The starting design is a helical minibinder of 73 residues, and its target is a toxin from Bacillaceae, possibly a single domain of it.

Target sequence: MASKEQVESKLAIIKSCISRGSDYFTFLSNRPDNRQTLHDLGFKLWDAKQIILQLDVSDYYEGPEPNESPNVPAAFANSEMWMFGKEVEGLVTFEVYIKFSFIETAEGPVTCCVSFHKAKEKIVYPFK

Starting binder: QESEREALFEFSEEGRRIDDALIKAFDKALKEKDPEAIAAVLSIVKYFAENGDESVRKYFALRYRMFLQLAAQ

Predicted starting complex, target first:
């Protein structure tokens, strides 16, 4: 389990990557669970980014964890995973599971939002 | 992305284009800290939230609430 300070640092990196653009931030829109969740909420990618920009330490669930997902791009195969949750209000309201994968490059950190989908089980928030 | 846009909306092609334009205009207005542009976009979104058919009203009511929250930050 990470410290609050480690979580704050990771959130700052995620938000910086979003600000720097598509070379630094990727969202896996083609994953069926992510696509279904955006559809159910009535969200475009822009809306999901706004939710991510609102994440704070109290939304932290778990990480860092080694990447065990077959769904990440090959560049992220040796990445670490960080997991969050948040009650999200769209056309319907539900708890959304949000997972990021990170790698370091010569130009700095790059992150991928691997999961943005309806939580399948209740999320536990260690800092809430 | 084209497939993601199609997946999110059951509106007409025109409705999708209007929503895209409103999001773009609002995002720009926030970045430039332009209160008149923010108010103008909010007014248009509110119009659709009040005057569309049921699904249009529900969608733009959501859009209006989200835009209001972002403008308040």
């Amino acid at each position: 389990m990470a410290s609050k300070e480690q979580v704050e640092s990771k959130l700052a990196i995620i938000k910086s990557c979003i600000s720097r653009g598509s070379d630094y931030f990727t969202f896996l829109s083609n994953r069926p669970d992510n696509r279904q969740t955006l559809h159910d909420l009535g969200f475009k990618l822009w809306d999901a980014k706004q939710i991510i920009l609102q994440l704070d330490v109290s939304d932290y669930y778990e990480g860092p964890e080694p990447n065990e997902s077959p769904n990440v791009p090959a560049a992220f195969a040796n990445s670490e995973m960080w997991m969050f949750g948040k009650e999200v209000e769209g056309l319907v309201t539900f708890e959304v599971y949000i997972k990021f994968s990170f790698i370091e490059t010569a130009e700095g950190p790059v992150t991928c939002c691997v999961s943005f989908h309806k939580a399948k089980e209740k999320i536990v928030y260690p800092f809430k | 992305q084209e497939s993601e846009r199609e997946a999110l909306f059951e509106f007409s092609e025109e409705g999708r284009r209007i929503d895209d334009a409103l999001i773009k205009a609002f995002d720009k207005a926030l970045k430039e800290k332009d209160p008149e542009a923010i108010a103008a976009v909010l007014s248009i979104v509110k119009y659709f939230a009040e005057n569309g058919d049921e699904s249009v009203r529900k969608y733009f009511a959501l859009r209006y609430r989200m835009f209001l929250q972002l403008a308040a930050q």

All structures and outcomes here come from a structural model, so they are plausible predictions that no experiment has checked.

The binder sits mainly on its second and fourth helices. From the second, Asp19 and Asp20 form salt bridges with the target's Lys44, while Ile23 packs against the target's Trp46 and Asp27 hydrogen-bonds to it. From the fourth, Tyr59 and Leu62 cover target loops at Gly42, Gly90 and Leu91, and Met66, Phe67 and Leu70 cover the target's Phe43, Trp46 and Asp47. Binder Arg63 and Arg65 pair with the target's Asp47 and Glu89, respectively. Mutations always refer to the binder.

## Step 1: E10N

Glu10, in a binder loop, only grazes the target's His39. Changing it to asparagine is expected to make little difference. Asn10 has no lasting contact, so this position probably contributes little, and the starting design stays.

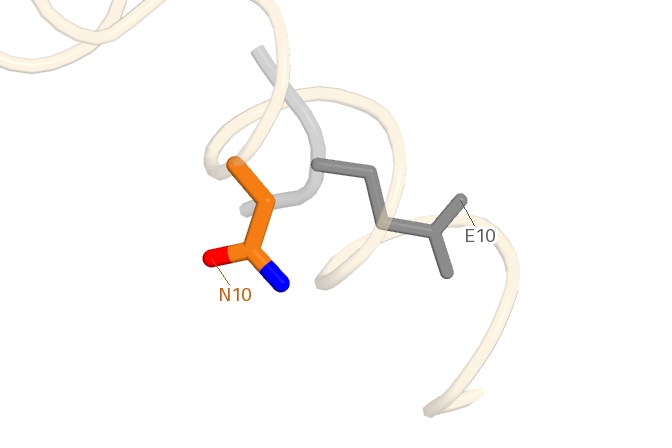
E10N, with the old binder laid onto the new pose, the old side chain gray and the new one orange; target residues would be blue, but none is near enough to draw. Only one of the repeated predictions is pictured each time, with dashes for its possible hydrogen bonds; the text goes by what most predictions agree on, which may be fewer bonds.

## Step 2: L70Y

Leu70, on the fourth helix, rests against the target's Trp46. Tyrosine here is expected neither to help nor to hurt. It keeps that contact, reaches the target's Asp47 and Gln50, and hydrogen-bonds to Asp47. The added contacts bring no evident benefit, and leucine stays.

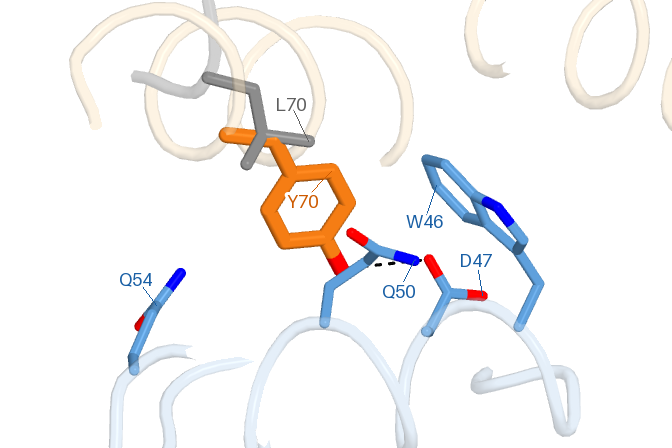
L70Y beside the target's Trp46, Asp47, Gln50 and Gln54.

## Step 3: A7V, F9Q, D20N, L62A

Ala7 and Phe9 brush the target's His39 and Lys44, respectively. Asp20 pairs with Lys44, and Leu62 lies on the target's Gly90 and Leu91. Together the mutations are expected to hurt badly, and they are discarded. The model cannot place the binder with confidence. Losing a charge and a hydrophobic contact is a plausible cause, though no single mutation can be blamed.

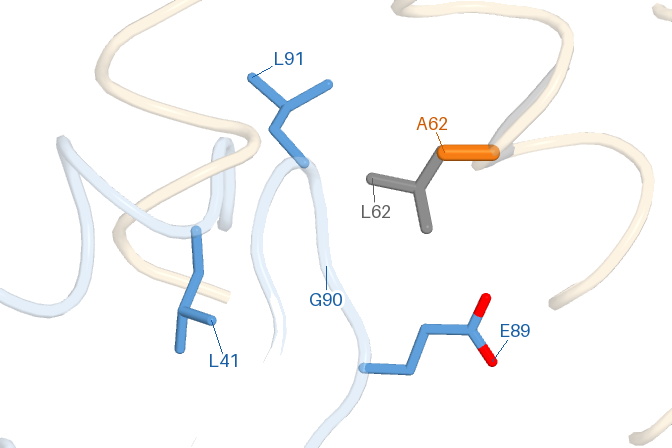
L62A, laid onto the earlier design's pose, with the target's Leu41, Glu89, Gly90 and Leu91.

## Step 4: L62M

This step changes only Leu62, the residue over the target's Gly90 and Leu91. Methionine is expected to help greatly, giving a new best design so far.

Met62 keeps both contacts and adds the target's Gly42. Glycines leave backbone exposed, and a long, flexible side chain probably settles across it better than branched leucine does. The pose also shifts: binder Ala7, Phe26 and Arg65 now pack against the target's Lys44, Trp46 and Glu89, respectively. Some of the benefit may come from this reseating.

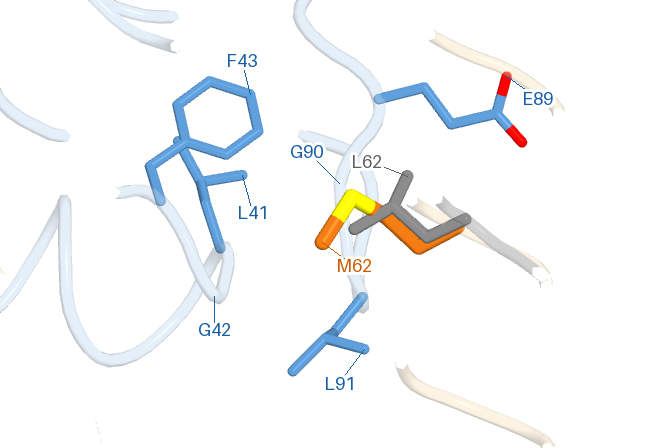
L62M among the target's Leu41, Gly42, Phe43, Glu89, Gly90 and Leu91.

## Step 5: R16N

Arg16, on the second helix, lightly touches the target's Lys44. Asparagine is expected to help, and it is carried forward. Asn16 touches Lys44 just as lightly, and binder Ile23 stops packing on that lysine, so the contacts do not explain the gain. Removing a positive charge beside Lys44 may relieve repulsion.

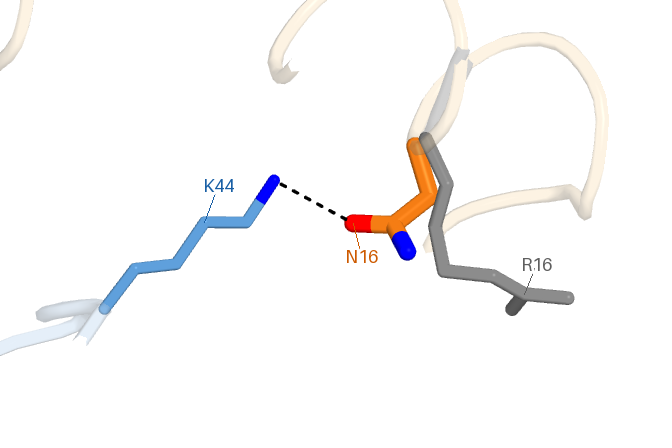
R16N near the target's Lys44.

## Step 6: F9L, N16I, D27F, R65G

Phe9 now leans on the target's His39, and Asn16 skims its Lys44. Asp27 packs against and hydrogen-bonds to the target's Trp46. Arg65 packs and pairs with the target's Glu89 and hydrogen-bonds to the Gly90 backbone.

The combination is expected to hurt severely and is dropped. No reliable pose emerges. Phenylalanine and glycine cannot make the polar bonds of the side chains they replace, and glycine may weaken the fourth helix, but these effects cannot be separated.

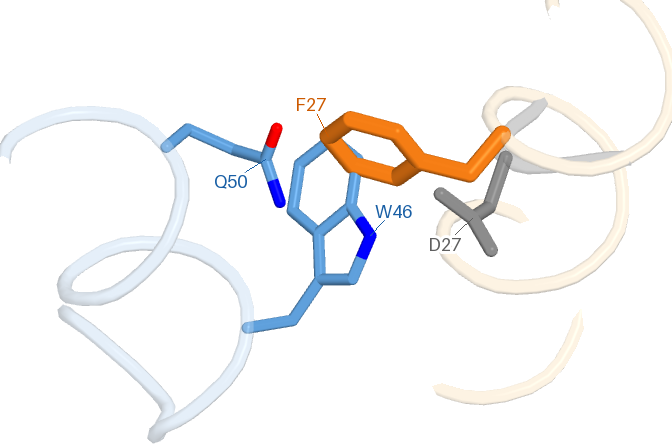
D27F, laid onto the earlier design's pose, with the target's Trp46 and Gln50.

## Step 7: L8F

Leu8, on the first helix, has no persistent target contact at this point. With phenylalanine, no real change is expected. The ring reaches the target's His39, apparently too peripheral a contact to matter, and Leu8 remains.

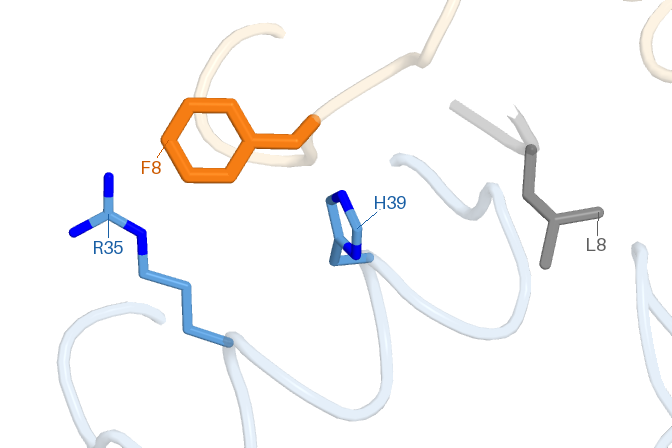
L8F, with the old binder laid onto the new pose, near the target's Arg35 and His39.

## Step 8: D19N

Asp19, on the second helix, forms a salt bridge with the target's Lys44. Its neutral counterpart, asparagine, is expected to help and joins Met62 and Asn16 in the best design so far.

Asn19 hardly touches the lysine, but binder Ile23 packs against it again. With Asp20 already supplying a negative charge, Asp19 may have been redundant, and releasing the lysine may let it lie more comfortably against Ile23.

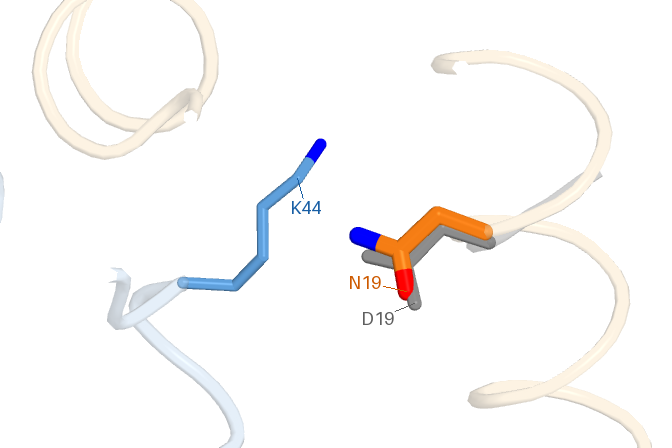
D19N next to the target's Lys44.

## Step 9: S3D

Ser3, near the binder's N-terminus, makes glancing contact with the target's Ser29. Aspartate is expected to leave things much as they are and is not adopted. It finds no steady partner, as might be anticipated so far toward the edge of the site.

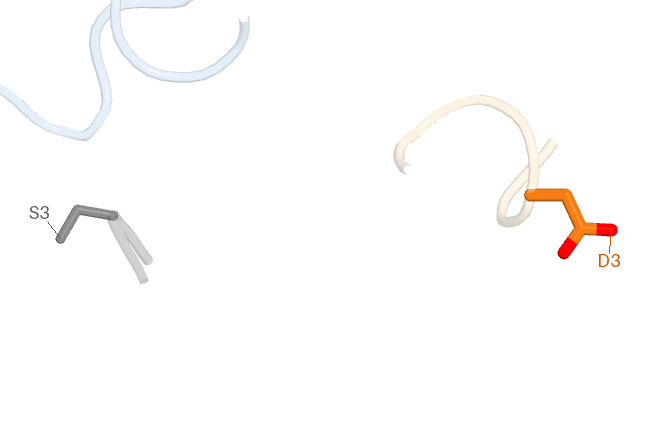
S3D, with the old binder laid onto the new pose and no target residue close enough to draw.

## Step 10: L8F

In the best design so far, Leu8 now packs against the target's Lys44. The expected effect of phenylalanine is again negligible. Phe8 holds no regular target contact, which suggests that leucine's contact is dispensable. The mutation is not kept.

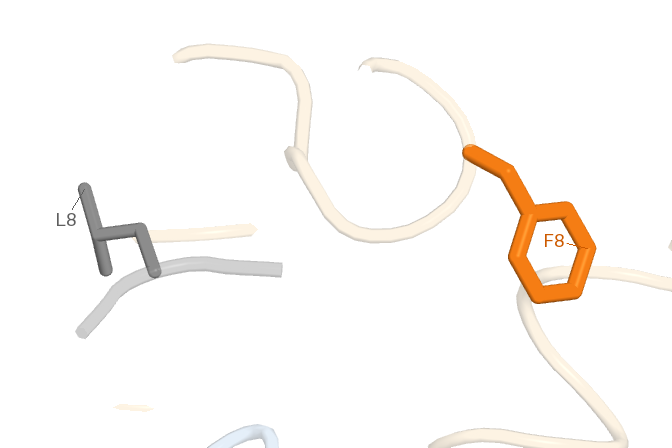
L8F, with the old binder laid onto the new pose and no target residue within drawing range.

## Step 11: E2P, E6D, N16I, M62A

Glu2 and Glu6 have no stable target contacts. Asn16 now hydrogen-bonds to the target's Lys44, and Met62 spans its Gly42, Gly90 and Leu91. These mutations are expected to hurt a great deal and are set aside.

Pro2 stays clear of the target, Asp6 grazes His39, and Ile16 loses the hydrogen bond. Ala62 scarcely reaches Gly90 and Leu91, while binder Arg65 loses its packing on Glu89 and its bond to the Gly90 backbone. Alanine looks too short to cover these loops, consistent with step 4, although the other mutations may share the blame.

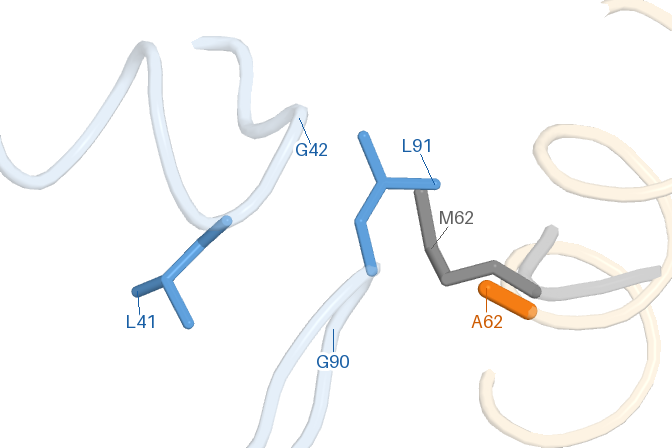
M62A facing the target's Leu41, Gly42, Gly90 and Leu91.

## Step 12: F26Q

Phe26, on the second helix, lies against the target's Trp46. Glutamine is expected to hurt sharply, so phenylalanine stays. This mutation alone leaves the binder's placement uncertain. A flexible polar side chain is probably a poor substitute for an aromatic ring against tryptophan, and Phe26 may also support the binder's own fold.

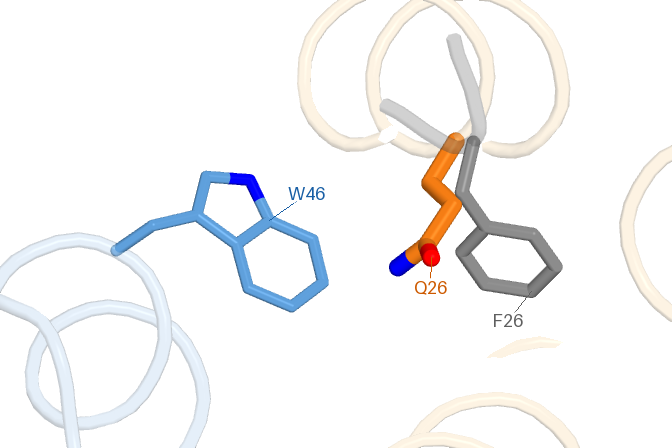
F26Q beside the target's Trp46.

## Step 13: N16D, I23E, D27E, Q73R

Asn16 hydrogen-bonds to the target's Lys44, Ile23 packs on both Lys44 and Trp46, and Asp27 bonds to Trp46. Terminal Gln73 brushes the target's Gln54.

The set is expected to hurt heavily and is rejected. The model settles on no dependable pose. Glu23 would put a charge into a hydrophobic contact, and the added acids could repel one another, but neither explanation is tested alone.

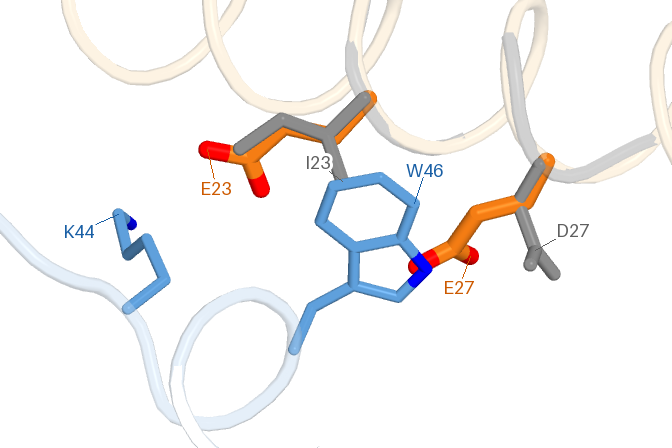
D27E and I23E, laid onto the earlier design's pose, with the target's Lys44 and Trp46.

## Step 14: D20S

Asp20, on the second helix, holds a salt bridge to the target's Lys44. Serine is expected to hurt, and the aspartate is retained. Short, neutral Ser20 only just reaches the lysine. Unlike step 8, this removes the remaining charge partner of Lys44, which likely explains the different outcome.

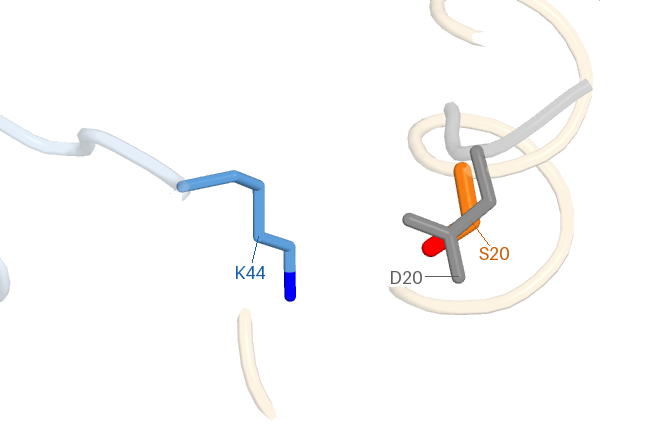
D20S near the target's Lys44.

## Step 15: S3E

Ser3 still just skims the target's Ser29. Glutamate is expected to have no appreciable effect. Despite being longer than aspartate, it too finds no consistent contact, and serine stays.

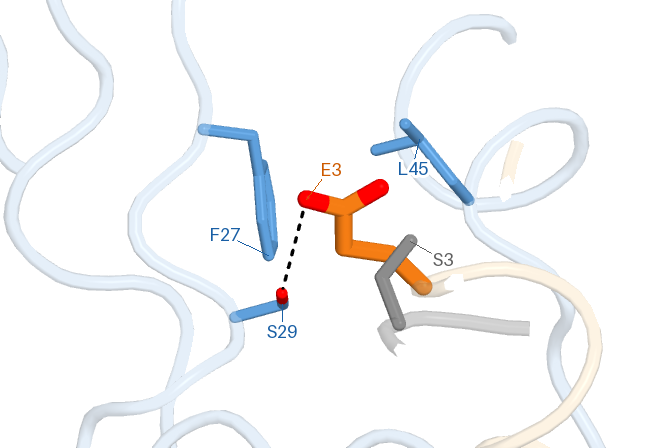
S3E with the target's Phe27, Ser29 and Leu45.

## Step 16: E4D, L8F, M66F, Q69K

On the first helix, Glu4 grazes the target's Lys44 and Leu8 packs against it. On the fourth, Met66 rests on the target's Phe43 and Asp47, while Gln69 has no regular partner. The combination is expected to help, and all its mutations are kept.

Asp4 and Phe8 make no sustained target contact. Phe66 keeps methionine's contacts and extends to the target's Trp46, Gln50 and Ile51, and Lys69 forms a salt bridge with Glu89. Binder Arg65 still pairs with Glu89, but loses its packing there and its bond to the Gly90 backbone. Broader aromatic packing and the new charge pair are plausible causes, especially as L8F alone was neutral, though neither is isolated.

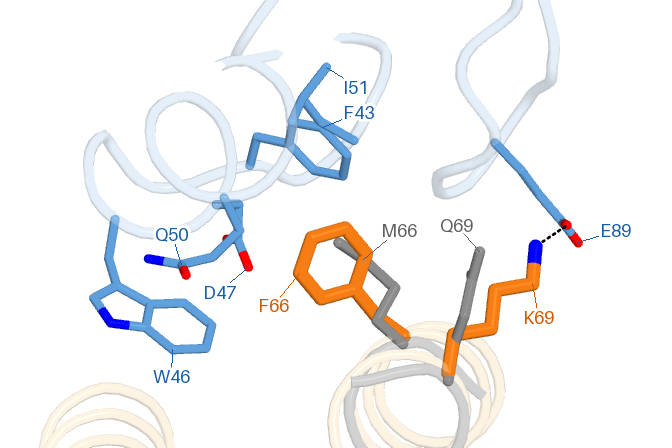
M66F and Q69K with the target's Phe43, Trp46, Asp47, Gln50, Ile51 and Glu89.

## What the target wants

The best design overall comes from step 16 and carries E4D, L8F, R16N, D19N, L62M, M66F and Q69K. It is expected to be a large improvement on the start, and its interface is modelled with confidence.

Final binder: QESDREAFFEFSEEGNRINDALIKAFDKALKEKDPEAIAAVLSIVKYFAENGDESVRKYFAMRYRFFLKLAAQ

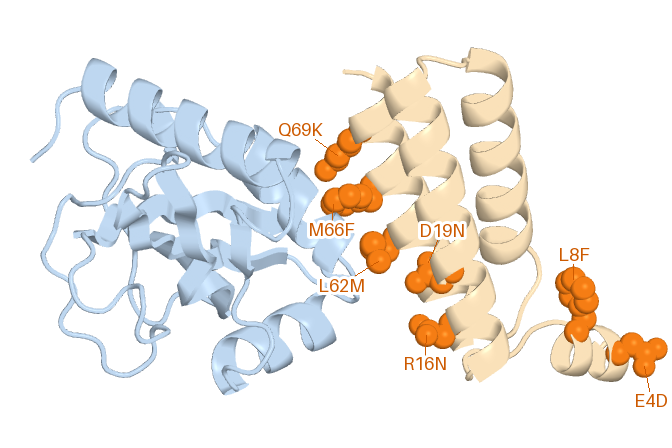
The final complex, with the target pale blue, the binder pale orange and side chains that differ from the start as orange spheres.

The predictions favor a hydrophobic surround for the target's Trp46, made of binder Ile23, Phe26, Phe66, Phe67 and Leu70, with Asp27 supplying a hydrogen bond. The evidence is most direct for the ring at position 26. Over the target's Gly42, Gly90 and Leu91 they favor long, flexible Met62, beside Tyr59, which hydrogen-bonds to the Gly42 backbone.

For the target's Lys44, the predicted preference is an acid at binder position 20, with neutral asparagines at 16 and 19. The target's acids meet basic binder residues: Arg63 for Asp47, and Arg65 and Lys69 for Glu89.

The predictions argue against making position 26 polar or removing the charge at 20. Less certainly, because these changes came in groups, they disfavor alanine at 62, charge at 23, and replacing Asp27 or Arg65. The single mutations tried at positions 3, 8, 10 and 70 offer little expected gain.